# Editing a nanobody against a Rhizobium DUF982 protein

The surface this nanobody covers is a short loop of tryptophan, alanine and proline, together with the helices on either side, where nonpolar side chains mix with acidic ones. It belongs to a DUF982 domain-containing protein from Rhizobium.

Target sequence: MLARTGKNGALEFIGTAEEALRKLRSNWPRPGPAFALAVESCQDVVRSWAPSYLARIAFEEAVREAGLHP

Starting nanobody: QVQLVESGGGLVQAGGSLRLSCAASESLFSNVFVGWFRQAPGPEREFVATISWGSGRTYYRNSVKGRFTISRDNAKNTVYLQMNNMKPEDTAVYYCAAPDPRYDSDNLDAFYWGQGTQVTVSS

A model of the two together, with the target as the first chain:
Amino acid sequence: MLARTGKNGALEFIGTAEEALRKLRSNWPRPGPAFALAVESCQDVVRSWAPSYLARIAFEEAVREAGLHP
Amino acid sequence: QVQLVESGGGLVQAGGSLRLSCAASESLFSNVFVGWFRQAPGPEREFVATISWGSGRTYYRNSVKGRFTISRDNAKNTVYLQMNNMKPEDTAVYYCAAPDPRYDSDNLDAFYWGQGTQVTVSS
């Protein structure tokens, strides 16, 4: 998926739960309810406890919540 | 091919409760997550809750945590969504869905989807 998580808000492709988790943990600009689900979901997908689609859905919502969507 | 059939929708006043059921036509694999999604007029379909068929591990959309409970009965091939303290913003068509193992589990369009059940929360 595409998000404005690059340097100076540049568009970046994020293709794995691990990549998403690293972005969520790097000075996330507007942490809220969607951010919380995204962190939990991505952690659990990396651990193979949760389905990968949950990380995608949750991260997309967190990106929208933070105003980082394309 | 798995068929999913939702039931239990209806009209409820704010603060009320409903219980949705999703009956599967055959046993699901233990590694499958069965989920509830909802769609209100205009917005895209949104995730509500999901449960592992095998382990019973659950995940919820944050706005429903503490109000909604997903559960399953493996013997009846059925997943439930108990919705308490309902709010007008919960009004939507509710769908259950499960991944089709022949396709990528990230592609929601390829999931088995039920027909949907209408839930309306009024004042």
């Amino acid at each position: 998926m595409l998000a404005r998580t690059g340097k100076n808000g540049a568009l970046e492709f994020i293709g794995t739960a691990e990549e998403a988790l690293r972005k969520l943990r790097s000075n996330w600009p507007r942490p809220g309810p969607a951010f919380a689900l995204a962190v939990e979901s991505c952690q659990d997908v990396v651990r193979s406890w949760a389905p990968s689609y949950l990380a995608r859905i949750a991260f997309e919502e967190a990106v929208r919540e933070a105003g980082l969507h394309p | 091919q798995v068929q999913l059939v939702e039931s239990g929708g209806g009209l409820v006043q704010a603060g009320g409760s409903l219980r949705l059921s999703c009956a599967a036509s055959e046993s699901l694999f233990s590694n499958v997550f069965v989920g509830w999604f909802r769609q209100a007029p205009g917005p895209e379909r949104e995730f509500v809750a999901t449960i592992s068929w095998g382990s019973g591990r659950t995940y919820y959309r944050n706005s429903v945590k503490g109000r909604f409970t997903i559960s399953r009965d493996n013997a009846k091939n059925t997943v439930y969504l108990q919705m308490n303290n309902m709010k007008p913003e919960d009004t939507a068509v509710y769908y259950c869905a499960a991944p089709d193992p022949r396709y990528d589990s990230d592609n929601l369009d390829a999931f088995y989807w039920g027909q949907g059940t209408q839930v309306t929360v009024s004042s």

Every structure and binding outcome here comes from computation rather than experiment. Numbering runs sequentially along each chain and follows no antibody scheme. A script chooses the edits, always in the binder, and each trial is built on and compared with the incumbent, the best design so far.

## Where CDR2 and CDR3 meet the target

Trial 1 changes Tyr59 to Leu. This CDR2 tyrosine lies against the target's Glu40, Asp44, Ala50 and Leu54, and hydrogen-bonds to Asp44. Predicted binding by the variant falls far behind the incumbent's. The complex cannot be modelled reliably, but leucine lacks both the ring and the hydroxyl, and either could matter.

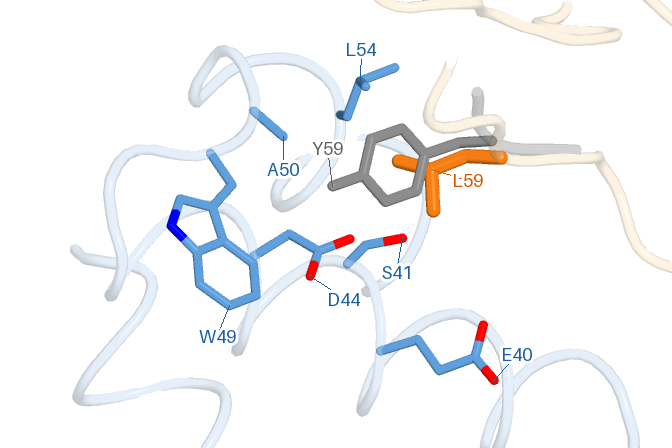
Tyr59 to Leu near the target's Glu40, Asp44, Ala50 and Leu54, with the old side chain gray, the new one orange and target residues blue. Throughout, dashed lines are the polar contacts of just the one model drawn; the description keeps to bonds found in a majority of the models.

Trial 2 pairs Arg57 to Gly with Asp106 to Glu. Arg57, in CDR2, rests on the target's Trp49, while Asp106, in CDR3, hydrogen-bonds to the target's Ser52 and the backbone of its Tyr53. With these edits, the binder is expected to bind much less avidly. No dependable pose emerges, and either the missing arginine or the longer acid could be responsible.

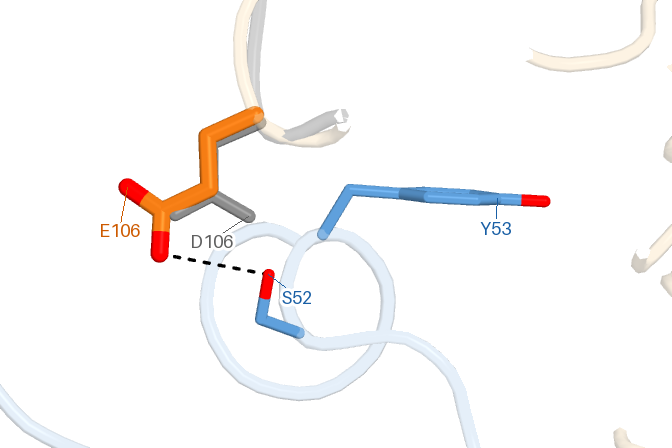
Asp106 to Glu beside the target's Ser52 and Tyr53.

Trial 3 takes Phe111 to Ala, at a CDR3 position that presses against the target's Tyr53. The prediction: likely a far poorer binder than the incumbent. Its placement is uncertain, though a methyl group presumably cannot replace the surface that one ring offers another.

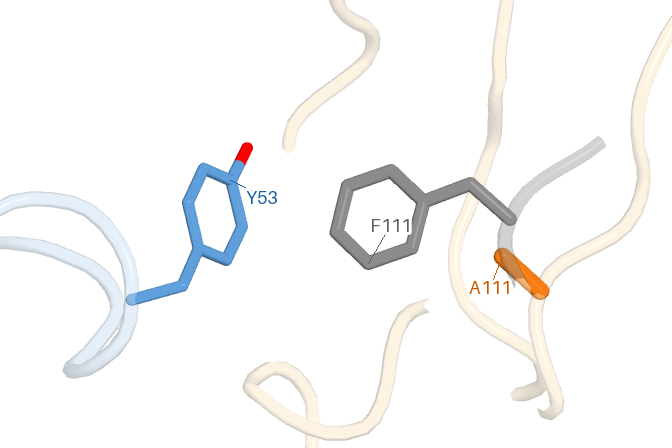
Phe111 to Ala next to the target's Tyr53.

Trial 4 combines Tyr59 to Phe and Phe111 to Val, altering the partners of the target's Asp44 and Tyr53. Computed binding trails the incumbent's by a wide margin, and no convincing complex forms. The edits remove a hydroxyl at one site and a ring at the other, and their costs cannot be separated.

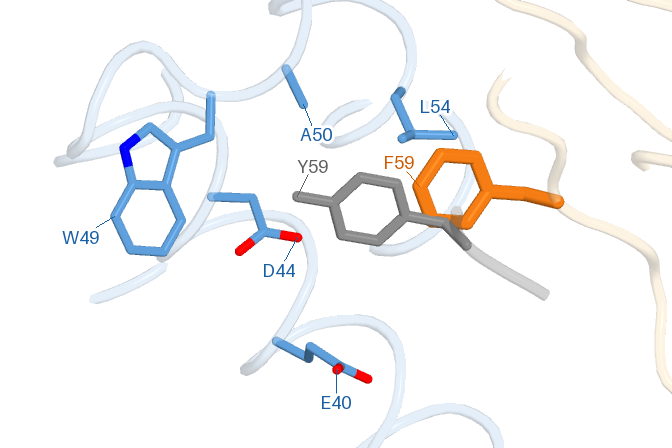
Tyr59 to Phe among the target's Glu40, Asp44, Ala50 and Leu54.

Trial 5 tries Arg57 to Leu and Phe111 to Tyr, where the old residues touch the target's Trp49 and Tyr53 respectively. The binder may well bind less avidly, according to the prediction. The new contacts are unresolved. Position 111 stays aromatic, so the trouble could be its added hydroxyl or the loss of arginine's charge and reach.

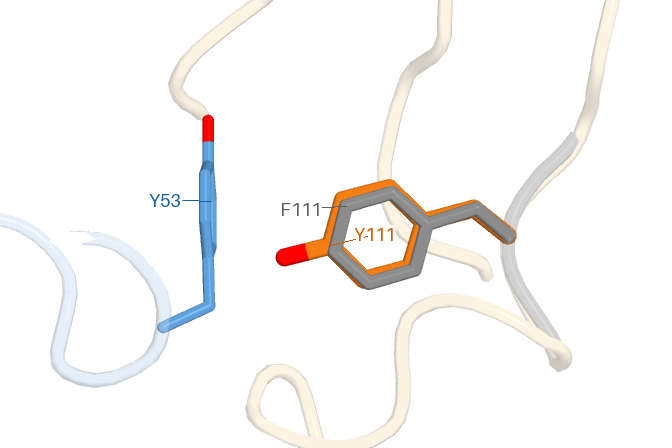
Phe111 to Tyr by the target's Tyr53, with the variant laid onto the earlier design's pose.

Trial 6 joins Tyr59 to Phe with Ser105 to Leu. The old residues hydrogen-bond to the target's Asp44 and Ser52 respectively. This is likely a poorer binder, by computation, and its pose is unsettled. Both edits strip a hydroxyl from a polar partner, a plausible but shared explanation.

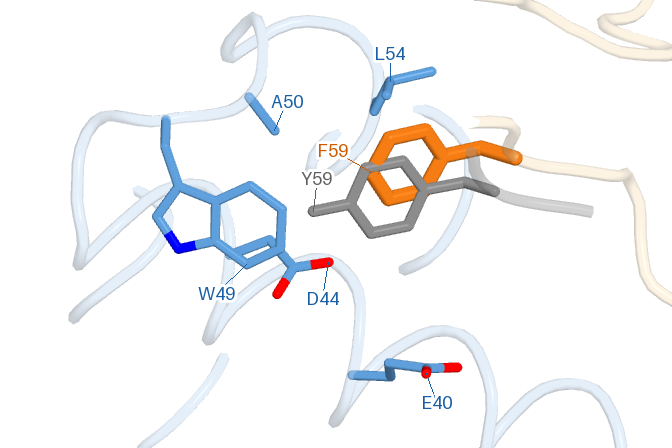
Tyr59 to Phe facing the target's Asp44, Trp49, Ala50 and Leu54.

## Around the target's loop and Tyr53

Trial 7 makes Phe33 to Leu and Tyr59 to His. Phe33, in CDR1, covers the target's Ala50 and Pro51, while Tyr59 spans its Asp44 and Leu54. Predicted binding lags far behind the incumbent's, with no trustworthy structure. Leucine gives up a flat face suited to proline, and histidine is shorter than tyrosine, so either may fit badly.

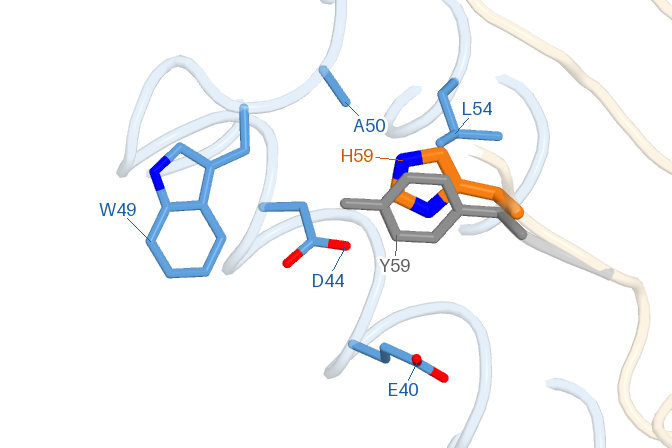
Tyr59 to His near the target's Glu40, Asp44, Ala50 and Leu54.

Trial 8 changes Thr50 to Lys and Arg57 to Tyr. These CDR2 residues hydrogen-bond to the target's Tyr53 and lean on its Trp49, respectively. With the pair, the binder is expected to hold the target far more weakly. The modelled placement is unreliable. Burying a lysine charge could be costly, as could replacing the arginine.

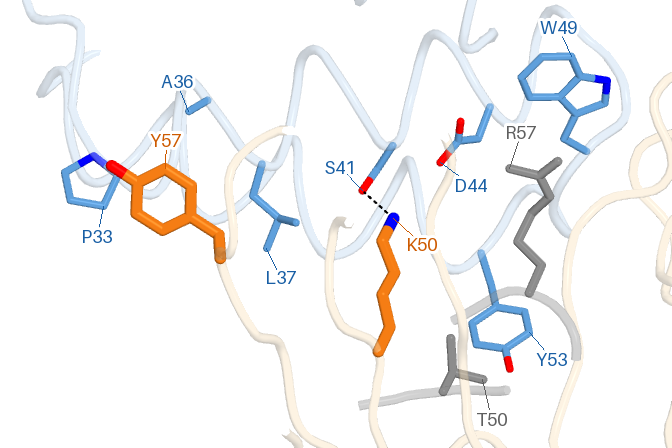
Thr50 to Lys and Arg57 to Tyr, with the target's Leu37, Asp44, Trp49 and Tyr53.

Trial 9 tests Arg57 to Asn and Asp106 to Ala, at the contacts with the target's Trp49 and its Ser52 and Tyr53. The computed verdict: likely a poorer binder than the incumbent. No clear pose shows why, though asparagine has less reach than arginine and alanine's side chain cannot hydrogen-bond.

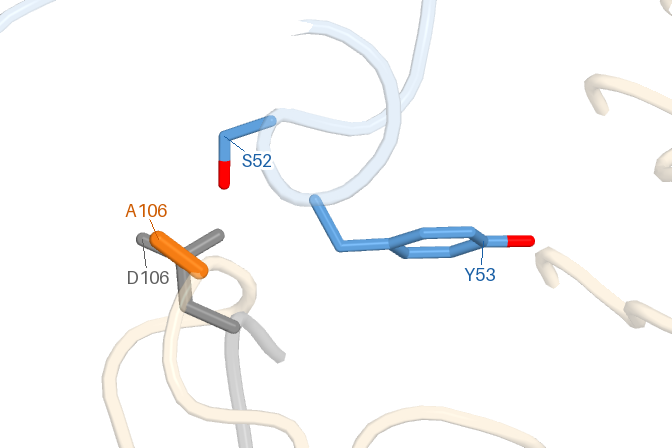
Asp106 to Ala beside the target's Ser52 and Tyr53.

Trial 10 brings together Tyr59 to Asp and Asp106 to Glu, whose old side chains hydrogen-bond at the target's Asp44 and Ser52. Modelled binding falls far short of the incumbent's, and the geometry is undetermined. An acid at 59 could be repelled by the target's Glu40 and Asp44, although the second edit may contribute.

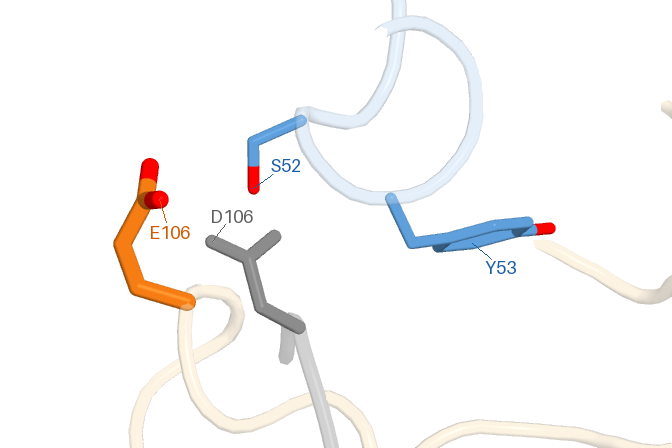
Asp106 to Glu by the target's Ser52 and Tyr53, with the variant superimposed on the earlier design's pose.

Trial 11 applies Phe33 to Tyr and Leu108 to Glu. Phe33 sits over the target's Ala50 and Pro51, and Leu108, in CDR3, meets its Tyr53 and Ile57. The binder is predicted to bind much less avidly, and it finds no consistent position. Both edits add polarity against largely nonpolar surface, which may explain the loss.

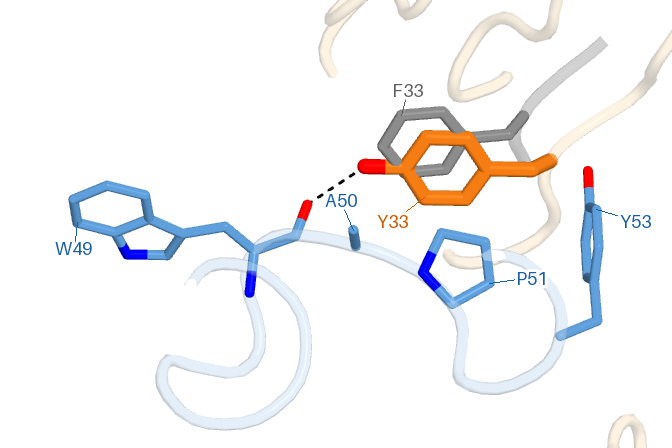
Phe33 to Tyr against the target's Trp49, Ala50, Pro51 and Tyr53.

## Along CDR3

Trial 12 makes Pro99 to His and Pro101 to Met. Neither CDR3 proline keeps steady contact with the target. The prediction: likely a better binder, and both edits pass into the new incumbent. His99 lies against the target's Pro51 and Tyr53, and Met101 against its Ala50 and Pro51.

The binder's framework adjusts too: Phe37 moves from the target's Ile57 to its Tyr53, which Phe47 also reaches. Binder Thr50 trades its hydrogen bond for contact with the target's Leu54. The gain plausibly comes from covering more of the target's loop, or from freeing the CDR3 backbone, and neither edit can claim it alone.

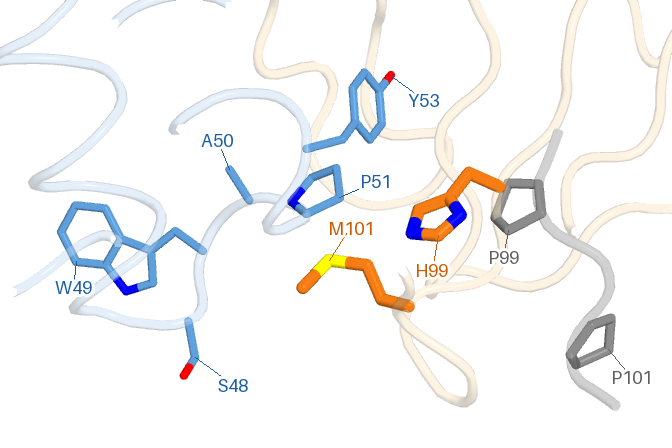
Pro99 to His and Pro101 to Met near the target's Trp49, Ala50, Pro51 and Tyr53, with the old binder laid onto the new pose.

Trial 13 pairs Arg57 to Glu with Asp106 to Asn. In this incumbent, Arg57 forms a salt bridge with the target's Asp44 as well as touching Trp49, and Asp106 still hydrogen-bonds to the target's Ser52 and Tyr53 backbone. Predicted binding trails the incumbent's badly. Glu57 puts a negative charge near Asp44, and Asn106 only grazes the target's Ser52, Tyr53 and Arg56. Repulsion is an appealing explanation, but the lost hydrogen bonds may count too.

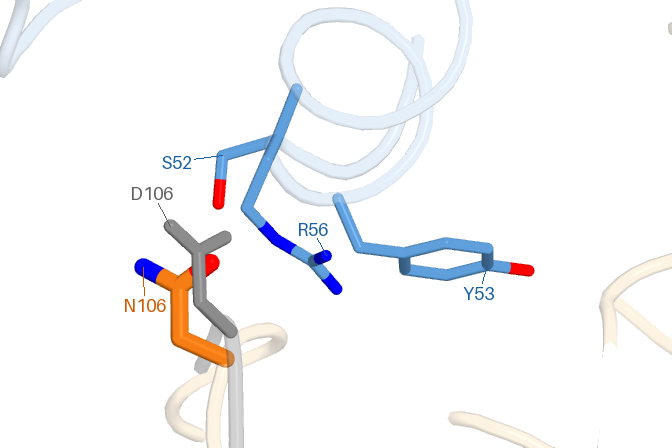
Asp106 to Asn near the target's Ser52, Tyr53 and Arg56.

Trial 14 changes Leu108 to Tyr, at a position that now has no lasting target contact. With this edit, the binder is expected to bind more avidly, and it becomes the incumbent. Tyr108 settles against the target's Tyr53, probably because its larger ring reaches where leucine no longer does. The binder's His99 and Asp106 let go of Tyr53, while the backbone of Asp106 gains a hydrogen bond to the target's Arg56.

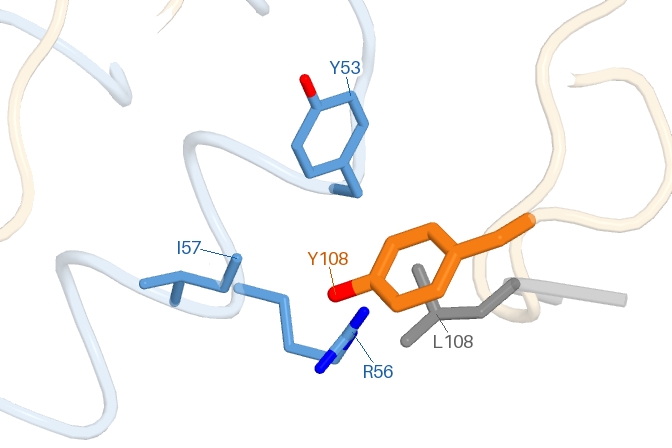
Leu108 to Tyr beside the target's Tyr53, Arg56 and Ile57.

## From Asp44 to Arg56 on the target

Trial 15 takes Tyr59 to Val. The tyrosine still hydrogen-bonds to the target's Asp44 and touches its Ala50 and Leu54. By computation, this is likely a far poorer binder, without a credible pose. As with leucine, an aliphatic side chain seems unable to serve both the acid and the nonpolar patch.

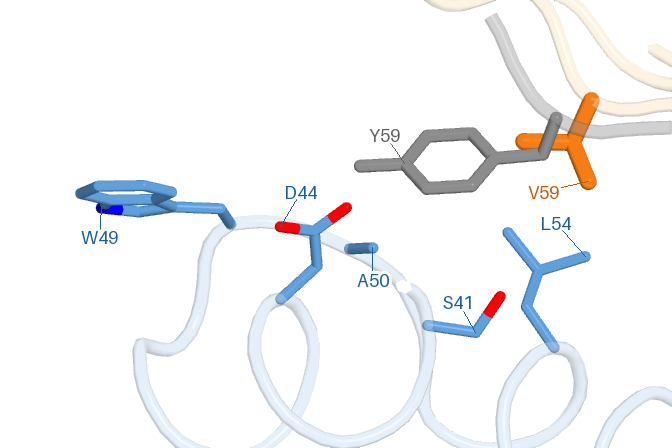
Tyr59 to Val among the target's Ser41, Asp44, Ala50 and Leu54.

Trial 16 changes Phe111 to Ile, opposite the target's Tyr53. Modelled binding falls below the incumbent's. Ile111 keeps that contact and His99 regains it, but the binder's Thr50, Asn62 and Met101 lose touch with the target's Leu54, Ala34 and Trp49, respectively. A branched side chain may seat the binder less well than a flat ring.

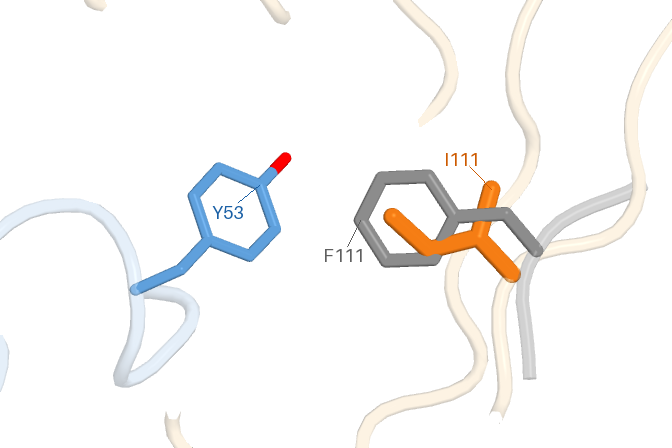
Phe111 to Ile against the target's Tyr53.

Trial 17 combines Thr50 to Gln and Asp104 to Gln. Thr50 touches the target's Leu54, while Asp104, in CDR3, now lies against its Pro51 and Ser52 and hydrogen-bonds to Ser52's side chain and backbone. The binder is predicted to bind more avidly, and both edits carry forward.

Gln50 rests against the target's Tyr53 and hydrogen-bonds to it, whereas Gln104 merely brushes Ser52. The binder's Phe37 and Phe47 leave Tyr53, His99 returns to it, and Phe33 reaches the target's Leu54. A long, neutral amide at 50 may suit Tyr53 better than threonine or charged lysine, but its effect is not isolated, and the contacts show no benefit from Gln104.

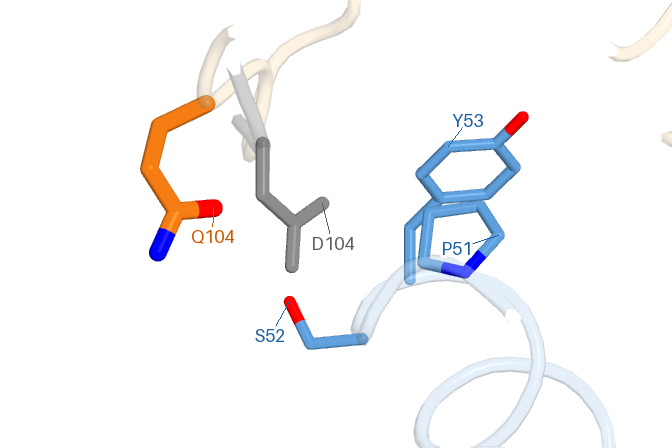
Asp104 to Gln near the target's Pro51, Ser52 and Tyr53.

Trial 18 tries Arg57 to Val and Tyr108 to Met. Arg57 engages the target's Asp44 and Trp49, and Tyr108 its Tyr53. The prediction: likely a much poorer binder than the incumbent. No firm pose appears, and giving up either the salt bridge or the aromatic contact could account for it.

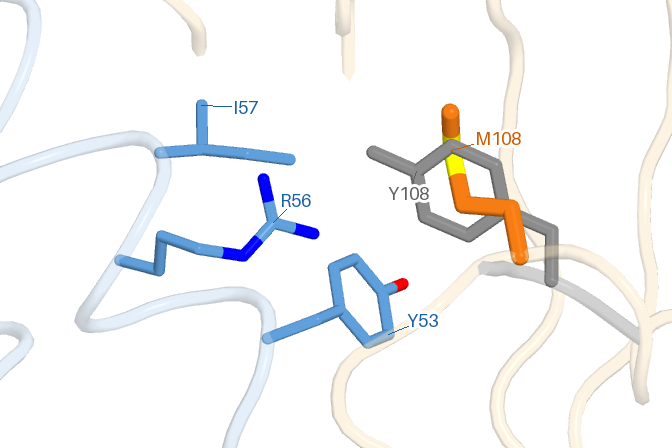
Tyr108 to Met beside the target's Tyr53, Arg56 and Ile57.

Trial 19 makes Asp106 to Gly and Ala110 to Tyr. Asp106 hydrogen-bonds through its backbone to the target's Arg56, and Ala110, also in CDR3, has no regular contact. Computed binding resembles the incumbent's, so neither edit is kept. Gly106 hardly reaches Arg56, and Tyr110 finds no steady partner. The binder's Arg57 and Tyr108 also slip off the target's Trp49 and Tyr53, so the contacts do not explain the tie.

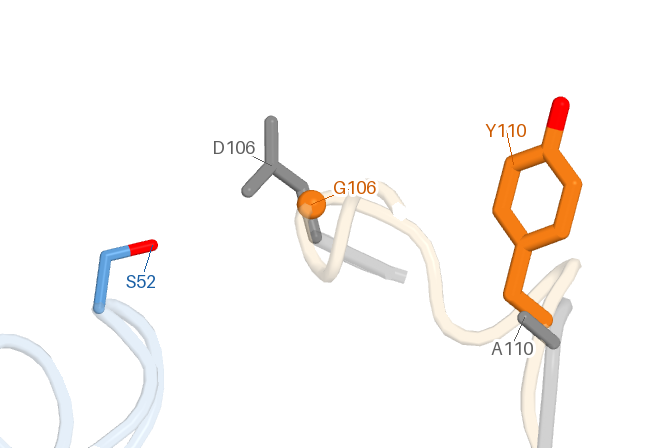
Asp106 to Gly and Ala110 to Tyr, shown with the target's Ser52.

## The whole interface

The best design is the incumbent from trial 17, carrying Thr50 to Gln, Pro99 to His, Pro101 to Met, Asp104 to Gln and Leu108 to Tyr. Its predicted binding is far better than the starting nanobody's, though its modelled interface is only moderately certain.

Final nanobody: QVQLVESGGGLVQAGGSLRLSCAASESLFSNVFVGWFRQAPGPEREFVAQISWGSGRTYYRNSVKGRFTISRDNAKNTVYLQMNNMKPEDTAVYYCAAHDMRYQSDNYDAFYWGQGTQVTVSS

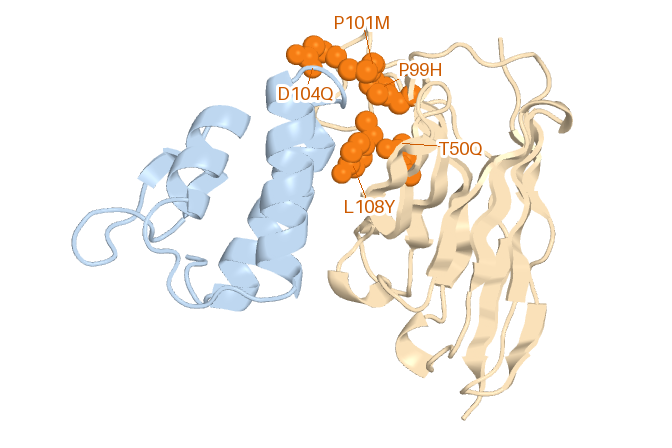
The final complex, with the target pale blue, the binder pale orange and side chains that differ from the start as orange spheres.

The predictions favor surrounding the target's Tyr53 with rings. Single edits support tyrosine over leucine at binder position 108, and phenylalanine over alanine or isoleucine at 111. His99 and the neutral, hydrogen-bonding Gln50 complete that cluster, while Phe33 and Met101 cover the target's Ala50 and Pro51. The evidence for these four comes only from paired edits.

At the target's Asp44, the predictions favor Tyr59, whose hydroxyl meets the acid while its ring covers the target's Ala50 and Leu54. They also favor the long, positive Arg57: every variant replacing it fares worse, though always with a second edit. The binder's framework contributes untested contacts, including Phe47 on the target's Leu54 and Ile57, and Arg61 paired with its Glu61. Binder positions 104 and 106 appear less demanding in the later designs.

The things to avoid, on these predictions, are aliphatic replacements for Tyr59 or Phe111 and, more tentatively, acids facing the target's Asp44 or charged side chains crowding its Tyr53.